# Amino acid replacements in a minibinder against a bacterial plasmid stabilization system protein

The target is a bacterial plasmid stabilization system protein.

Target sequence: MYKVVLTRKAKAFYANADKVLARKIAKSFDILEQTPYQHPNIKFLKGELKGYYRYRVGDYRIIYEIDDQIIQVIVIKIAHRSQVY

Starting binder sequence: DDDDYIRNLLFAILDAMKNPRLRRAFERALRRRGMRYTDEEIRRASDEEVDILFDILLDAADEIDDQQ

Structure prediction before any mutation:
């Protein structure tokens, strides 16, 4: 089972989320702790230099990396879809 | 580290722009939002702009997969 850790920017988003969104995000972390590689709402975003995983739930996305050496899911970014205008 | 974070997102955007199909989808997503960026403008984008552009790239990539 993976440990979910957040970067500074991801923590700031989570801290500013209202109670409803914060609960949805917390439930999403429970999913990522168990199945960070395979879930219907997870997509691997392959880049030339590195890749990221995106977990999409309703109006928001969680962008993360997986470190199998320390068994961690590193949440890089949490964003609303509507935050882009 | 925050500098590495933004630099990696910028590289991902520019790398995605090398794919003509994803580039067209990205440009369509920008136009729907009233935005237009040249490659040079993307390279000079502020940290906040890079964050936003990456979110738009994610939208564009999802739309390609859904509309195949």
């Amino acid at each position: 089972m993976y440990k979910v850790v957040l970067t500074r920017k991801a923590k700031a988003f989570y801290a500013n989320a209202d109670k409803v969104l914060a609960r949805k995000i917390a439930k999403s972390f429970d999913i990522l702790e168990q199945t960070p590689y395979q879930h219907p709402n997870i997509k691997f975003l392959k880049g030339e230099l590195k890749g990221y995983y995106r977990y999409r739930v309703g109006d928001y996305r969680i962008i993360y990396e997986i470190d199998d050496q320390i068994i961690q899911v590193i949440v890089i970014k949490i964003a609303h879809r509507s935050q882009v205008y | 580290d925050d500098d590495d974070y933004i630099r990696n997102l910028l590289f991902a955007i520019l790398d995605a722009m090398k794919n003509p199909r994803l580039r067209r989808a990205f440009e369509r997503a920008l136009r729907r939002r009233g935005m237009r960026y040249t490659d040079e403008e993307i390279r000079r984008a502020s940290d906040e702009e890079v964050d936003i552009l990456f979110d738009i790239l994610l939208d564009a990539a999802d739309e390609i997969d859904d509309q195949q």

All structures and effects described here are computed predictions, unverified by experiment.

## Step 1: Aspartate 62 to histidine

Binding is assessed with the binder's aspartate 62 changed to histidine; the variant is predicted to bind less strongly than the starting design. Neither has a reliable placement on the target, so contacts cannot explain the difference. The starting design remains the running best.

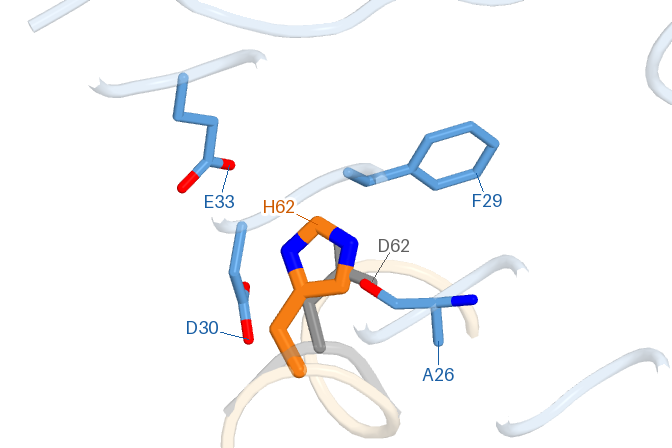
Aspartate 62 to histidine, with the old binder overlaid on the new pose, near target Ala26, Phe29, Asp30 and Glu33 (old side chain gray, new orange, target blue). In every panel, a dashed line is a polar contact in that particular model; only those that persist from model to model count as bonds in the text.

## Step 2: Aspartate 15 to alanine, aspartate 51 to phenylalanine, leucine 58 to valine

The variant with aspartate 15 to alanine, aspartate 51 to phenylalanine and leucine 58 to valine is predicted to perform better than the running best. A defined pose emerges. Binder Ala15, in helix 1, meets target Glu48. In helix 4, Phe51 rests against target Lys9, Ile76 and Lys77, and Val58 against target Leu45.

Lysine has a long hydrocarbon stem, so a patch of lysines and isoleucine can plausibly hold an aromatic ring. No replacement can be credited alone, and all three are carried forward.

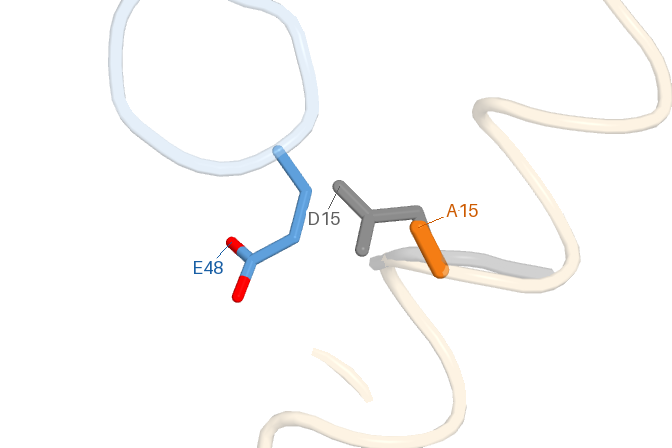
Aspartate 15 to alanine beside target Glu48, with the old binder overlaid on the new pose.

## Step 3: Leucine 9 to tyrosine, valine 58 to threonine, aspartate 62 to glutamate

Carrying leucine 9 to tyrosine, valine 58 to threonine and aspartate 62 to glutamate, the binder falls far below the running best in predicted binding. Previously, its Leu9 lay against target Tyr52 and Ile76, its Val58 touched target Leu45, and its Asp62 formed salt bridges with target Lys43, Arg54 and Arg56. Now the pose is uncertain. Adding hydroxyl groups at nonpolar contacts may be costly, but the effects cannot be separated. None is kept.

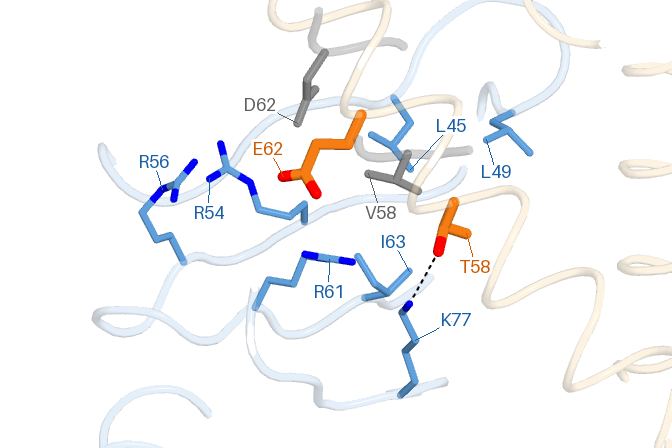
Aspartate 62 to glutamate and valine 58 to threonine, with target Leu45, Leu49, Arg54, Arg56, Arg61, Ile63 and Lys77.

## Step 4: Leucine 9 to lysine

Leucine 9 to lysine renders the binder far less potent in predicted binding. The leucine sat against target Tyr52 and Ile76, whereas the lysine variant finds no dependable pose. This hydrophobic patch probably accommodates a charge poorly, and leucine stays.

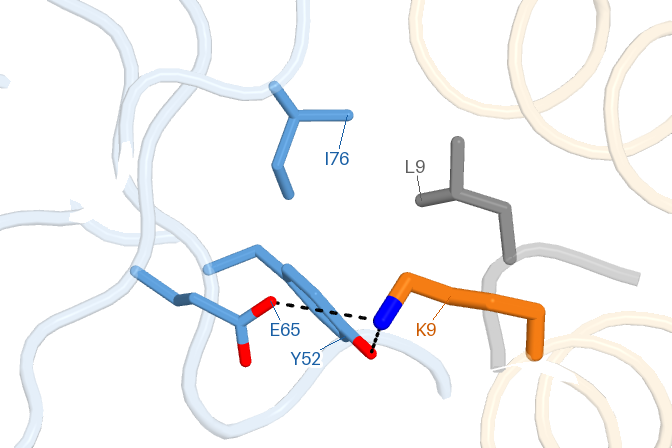
Leucine 9 to lysine, with target Tyr52, Glu65 and Ile76.

## Step 5: Alanine 12 to threonine

When alanine 12 to threonine is assessed, the variant is predicted to bind more strongly than the running best. This helix 1 alanine only grazed target Glu48, Leu49 and Tyr52. Threonine settles against the latter two, suggesting that it fills spare room. Elsewhere, binder Asp55 gains a salt bridge with target Lys77. Threonine is carried forward.

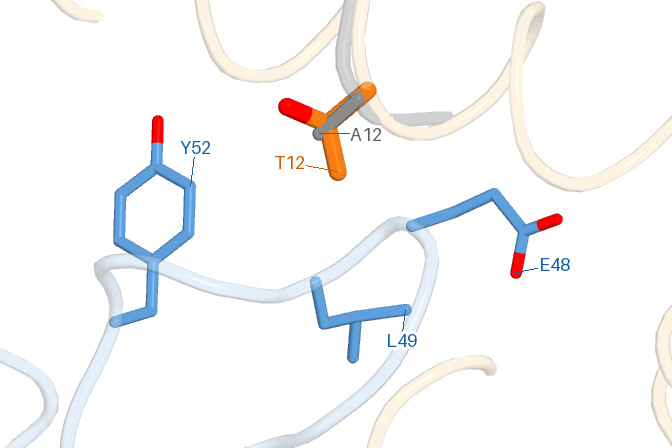
Alanine 12 to threonine, with target Glu48, Leu49 and Tyr52.

## Step 6: Phenylalanine 51 to glutamine

The phenylalanine 51 to glutamine variant performs far worse than the running best in the prediction. The ring covered target Lys9, Ile76 and Lys77; with a polar amide instead, the binder has no reliable placement. This single replacement suggests that the broad nonpolar surface is an anchor. Phenylalanine stays.

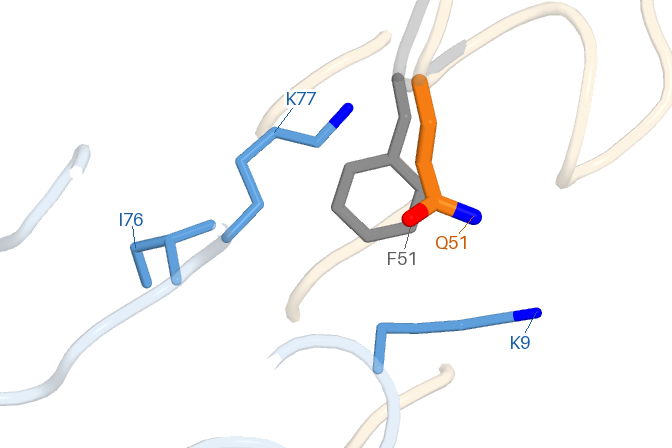
Phenylalanine 51 to glutamine, with target Lys9, Ile76 and Lys77.

## Step 7: Asparagine 8 to glycine

With asparagine 8 to glycine, the binder roughly matches the running best in predicted binding. Both residues merely brush target Tyr52 from helix 1, so the side chain seems to contribute little. The running best keeps asparagine.

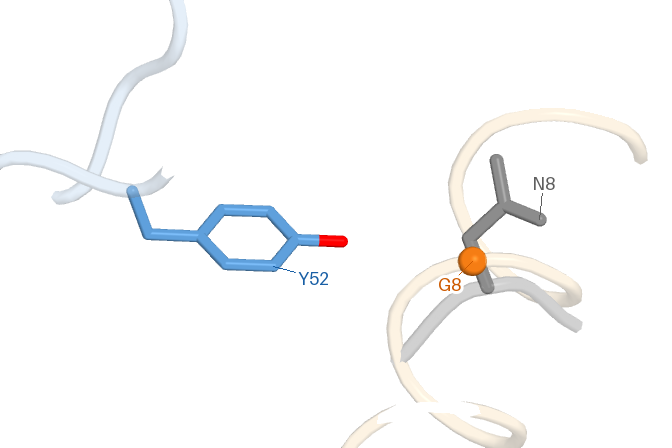
Asparagine 8 to glycine beside target Tyr52.

## Step 8: Aspartate 2 to glutamate

Aspartate 2 to glutamate makes the binder less potent in predicted binding. At the start of helix 1, aspartate touches target Thr7 and Arg8 and hydrogen bonds to the backbone of target Arg8 and Lys9. Glutamate keeps these contacts except the bond to Lys9. The charge is unchanged, so the longer side chain probably fits this stretch of backbone less well. Aspartate stays.

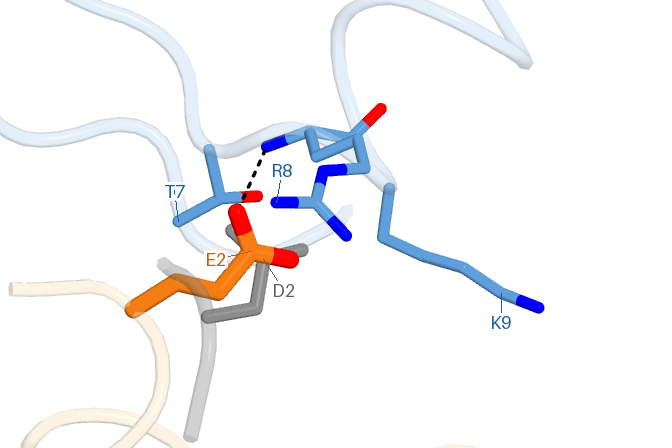
Aspartate 2 to glutamate, with target Thr7, Arg8 and Lys9.

## Step 9: Leucine 22 to aspartate, isoleucine 52 to tyrosine, isoleucine 56 to phenylalanine

Leucine 22 to aspartate, isoleucine 52 to tyrosine and isoleucine 56 to phenylalanine are assessed together; the variant is expected to bind far less strongly than the running best. Binder Leu22, in helix 2, skimmed target Glu48 and Leu49, while both helix 4 isoleucines met target Tyr85. The pose is now unresolved. Either repulsion from target Glu48 or crowding by the new rings could contribute. All three are dropped.

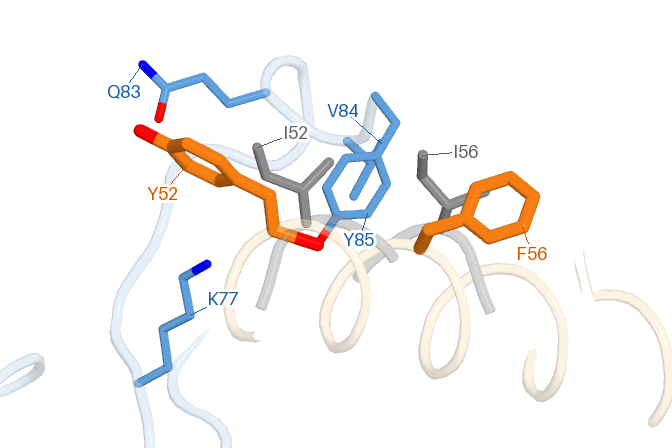
Isoleucine 52 to tyrosine and isoleucine 56 to phenylalanine, with target Lys77, Gln83, Val84 and Tyr85.

## Step 10: Phenylalanine 51 to histidine, aspartate 55 to proline

The variant with phenylalanine 51 to histidine and aspartate 55 to proline is predicted to perform far worse than the running best. Binder Asp55 formed salt bridges with target Arg61 and Lys77 and hydrogen bonds with target Arg61 and Tyr85. Proline removes that charge and tends to distort helices, while histidine puts a smaller, more polar ring at the binder's Phe51 anchor. Either could explain why no convincing pose remains, and neither is kept.

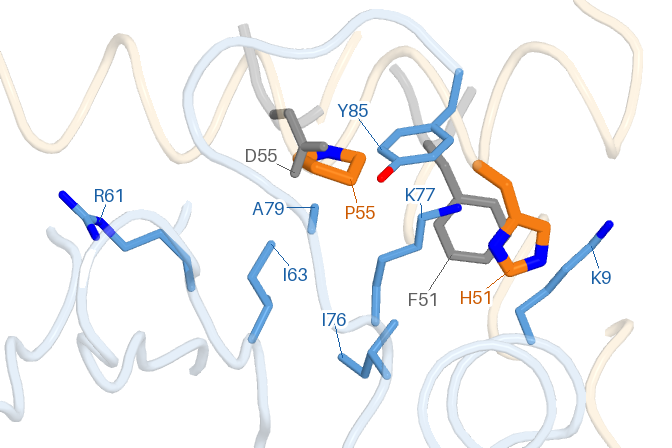
Aspartate 55 to proline and phenylalanine 51 to histidine, with target Lys9, Arg61, Ile63, Ile76, Lys77, Ala79 and Tyr85.

## Step 11: Glutamate 48 to arginine

Carrying glutamate 48 to arginine, the binder is about level with the running best in predicted binding. The helix 4 glutamate formed a salt bridge with target Lys9, while arginine makes no lasting target contact. That bridge appears dispensable, perhaps because water competes for both charges. The running best retains glutamate.

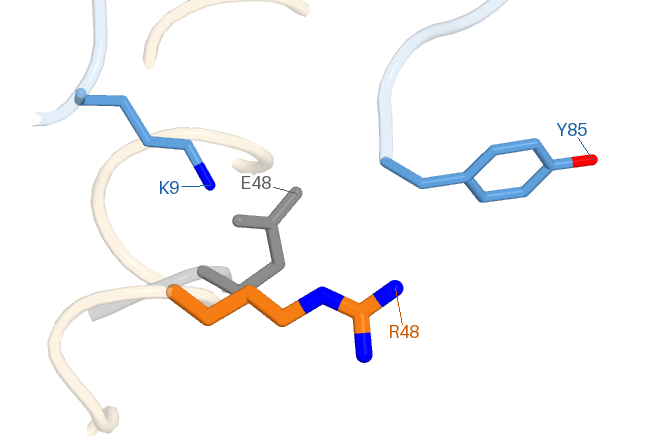
Glutamate 48 to arginine, with target Lys9 and Tyr85.

## Step 12: Phenylalanine 51 to arginine, leucine 57 to alanine

Together, phenylalanine 51 to arginine and leucine 57 to alanine leave the binder far less potent in predicted binding. Its placement becomes uncertain. Arginine brings positive charge to where the ring met target Lys9, Ile76 and Lys77, and alanine shortens a helix 4 side chain that reached target Leu49. Both are plausible causes, and both are discarded.

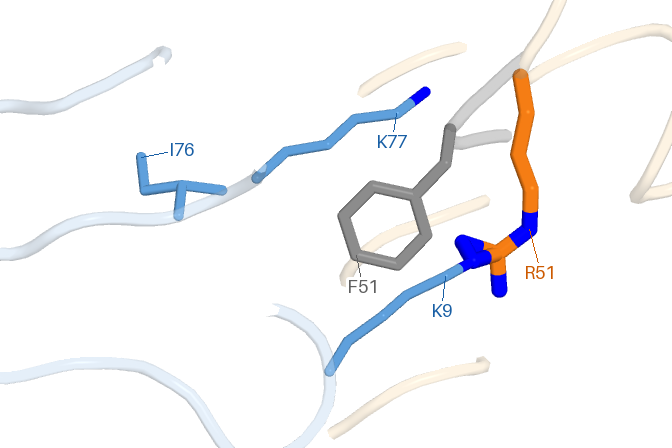
Phenylalanine 51 to arginine, with target Lys9, Ile76 and Lys77.

## Step 13: Aspartate 2 to serine

Assessed against the target, the aspartate 2 to serine variant is predicted to bind far less strongly than the running best. Serine keeps none of aspartate's steady contacts with target Thr7, Arg8 and Lys9. Binder Asp65 gains packing against target Lys43, but binder Thr12 loses target Tyr52, and binder Asp55 loses its bridge to target Lys77. Taken with step 8, this suggests that both charge and length matter here. Aspartate stays.

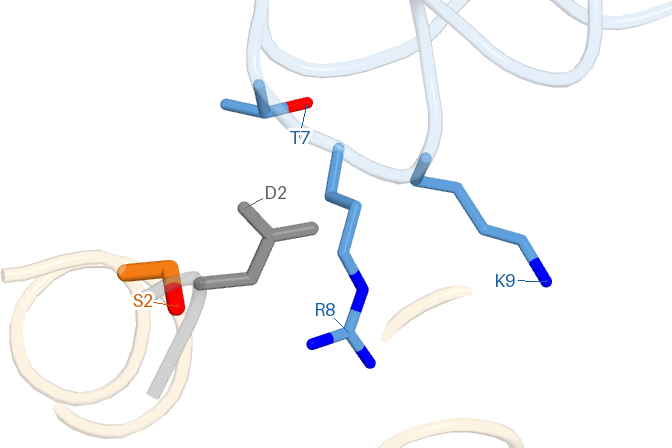
Aspartate 2 to serine, with target Thr7, Arg8 and Lys9.

## Step 14: Tyrosine 5 to threonine, threonine 12 to arginine

The variant with tyrosine 5 to threonine and threonine 12 to arginine performs about on par with the running best in the prediction. Binder Tyr5, in helix 1, touched target Thr7, Ile74 and Ile76; threonine reaches only the last. Binder Arg12 gives up target Leu49, keeps Tyr52 and hydrogen bonds to the backbone of target Glu48 and Lys50.

Binder Asp2 trades its bond to target Lys9 for a salt bridge with target Arg8, and binder Val58 reaches target Ile63. Gains and losses may cancel, and neither replacement is adopted.

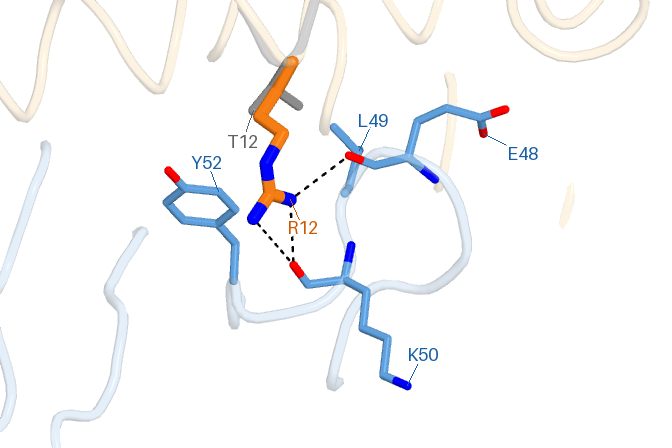
Threonine 12 to arginine, with target Glu48, Leu49, Lys50 and Tyr52.

## Step 15: Aspartate 3 to alanine, aspartate 65 to glutamate

With aspartate 3 to alanine and aspartate 65 to glutamate, the binder outperforms the running best in predicted binding. Binder position 3 has no steady target contact either way, and position 65 keeps its salt bridge with target Lys43. The contacts do not explain the gain, although both new residues generally favor helices more than aspartate does. Both are carried forward.

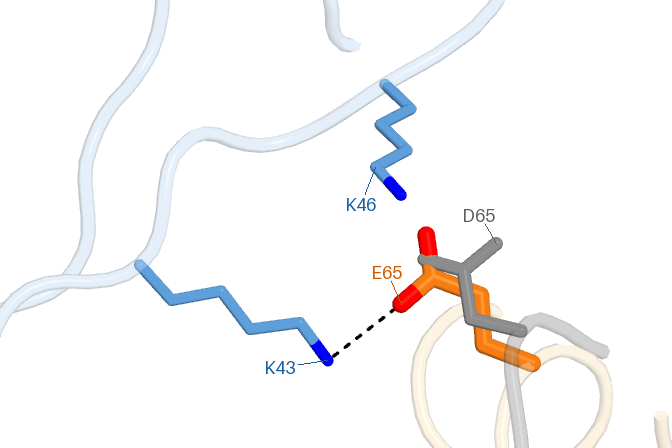
Aspartate 65 to glutamate, with target Lys43 and Lys46.

## Step 16: Tyrosine 5 to isoleucine, aspartate 62 to glutamate

Tyrosine 5 to isoleucine and aspartate 62 to glutamate render the binder more potent in predicted binding. Binder Ile5 keeps target Thr7 but gives up Ile74 and Ile76. In the running best, binder Asp62 bridged only to target Lys43; glutamate also reaches target Arg54 and Arg61. Binder Phe51 and Val58 gain contact with target Ile76 and Ile63, respectively, while binder Asp2 loses its bond to target Lys9 and binder Phe54 loses target Leu49.

Glutamate's reach may suit this basic cluster, though its effect is not isolated. Its presence in step 3 suggests that the loss there owed more to the accompanying replacements. Both changes are carried forward.

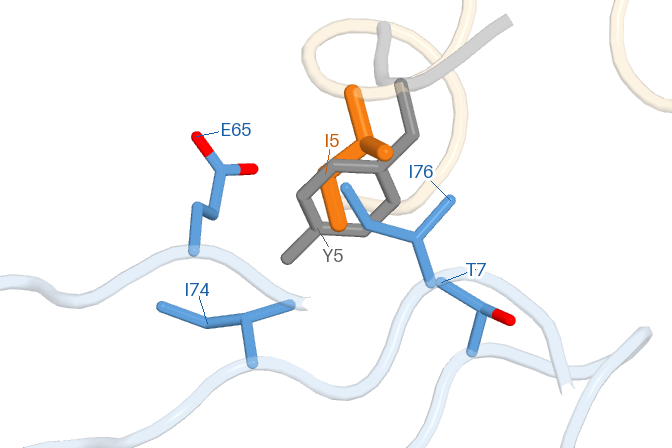
Tyrosine 5 to isoleucine, with target Thr7, Glu65, Ile74 and Ile76.

## Step 17: Alanine 29 to glutamine, alanine 61 to aspartate

Alanine 29 to glutamine and alanine 61 to aspartate are assessed together; the variant is predicted to bind far less strongly than the running best. Binder Ala29, in helix 2, had no steady target contact, and Ala61, in helix 4, lightly touched target Leu49. No trustworthy pose survives. A charge beside that leucine may be unfavorable, but glutamine could also disturb the binder's fold. Neither is kept.

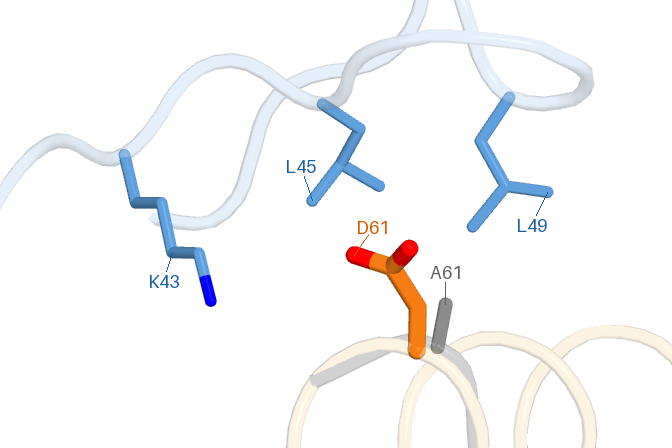
Alanine 61 to aspartate, with target Lys43, Leu45 and Leu49.

## What the predictions favor against this target

The best design overall comes from step 16. It has a confidently modelled interface and far better predicted binding than the start.

Final binder sequence: DDADIIRNLLFTILAAMKNPRLRRAFERALRRRGMRYTDEEIRRASDEEVFILFDILVDAAEEIEDQQ

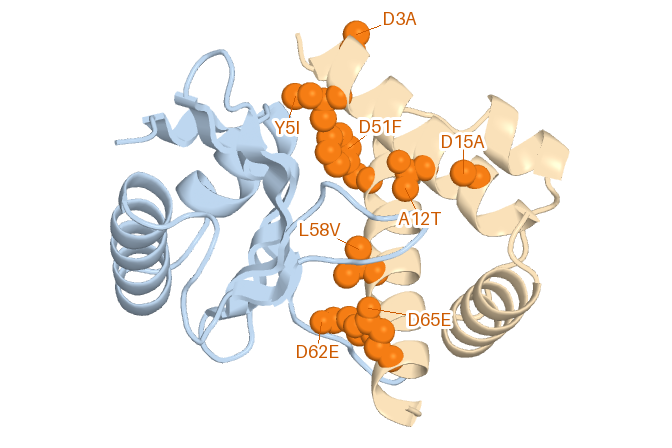
The final complex, with the target pale blue, the binder pale orange and side chains that differ from the start as orange spheres.

The predictions favor a nonpolar core built from binder helices 1 and 4. Phe51 lies across target Lys9, Ile76 and Lys77, and Leu9 meets target Tyr52 and Ile76; single replacements mark both as important. Binder Thr12, Phe54, Leu57 and Val58 extend the core over target Leu45, Leu49, Tyr52 and Ile63, with threonine preferred to alanine at position 12.

Around this core, the modelled interface pairs binder acids with target bases: Asp55 with Arg61 and Lys77, Asp59 with Arg61, Glu62 with Lys43, Arg54 and Arg61, and Glu65 with Lys43. Binder position 2 favors aspartate over glutamate or serine against the target backbone at Arg8, whereas positions 8 and 48 tolerate the changes tried.

The predictions argue against lysine at binder position 9 and polar side chains at 51. More tentatively, since these came only in combinations, they discourage proline at 55, bulky rings at 52 and 56, shortening Leu57, and polar or charged residues at 22, 58 and 61.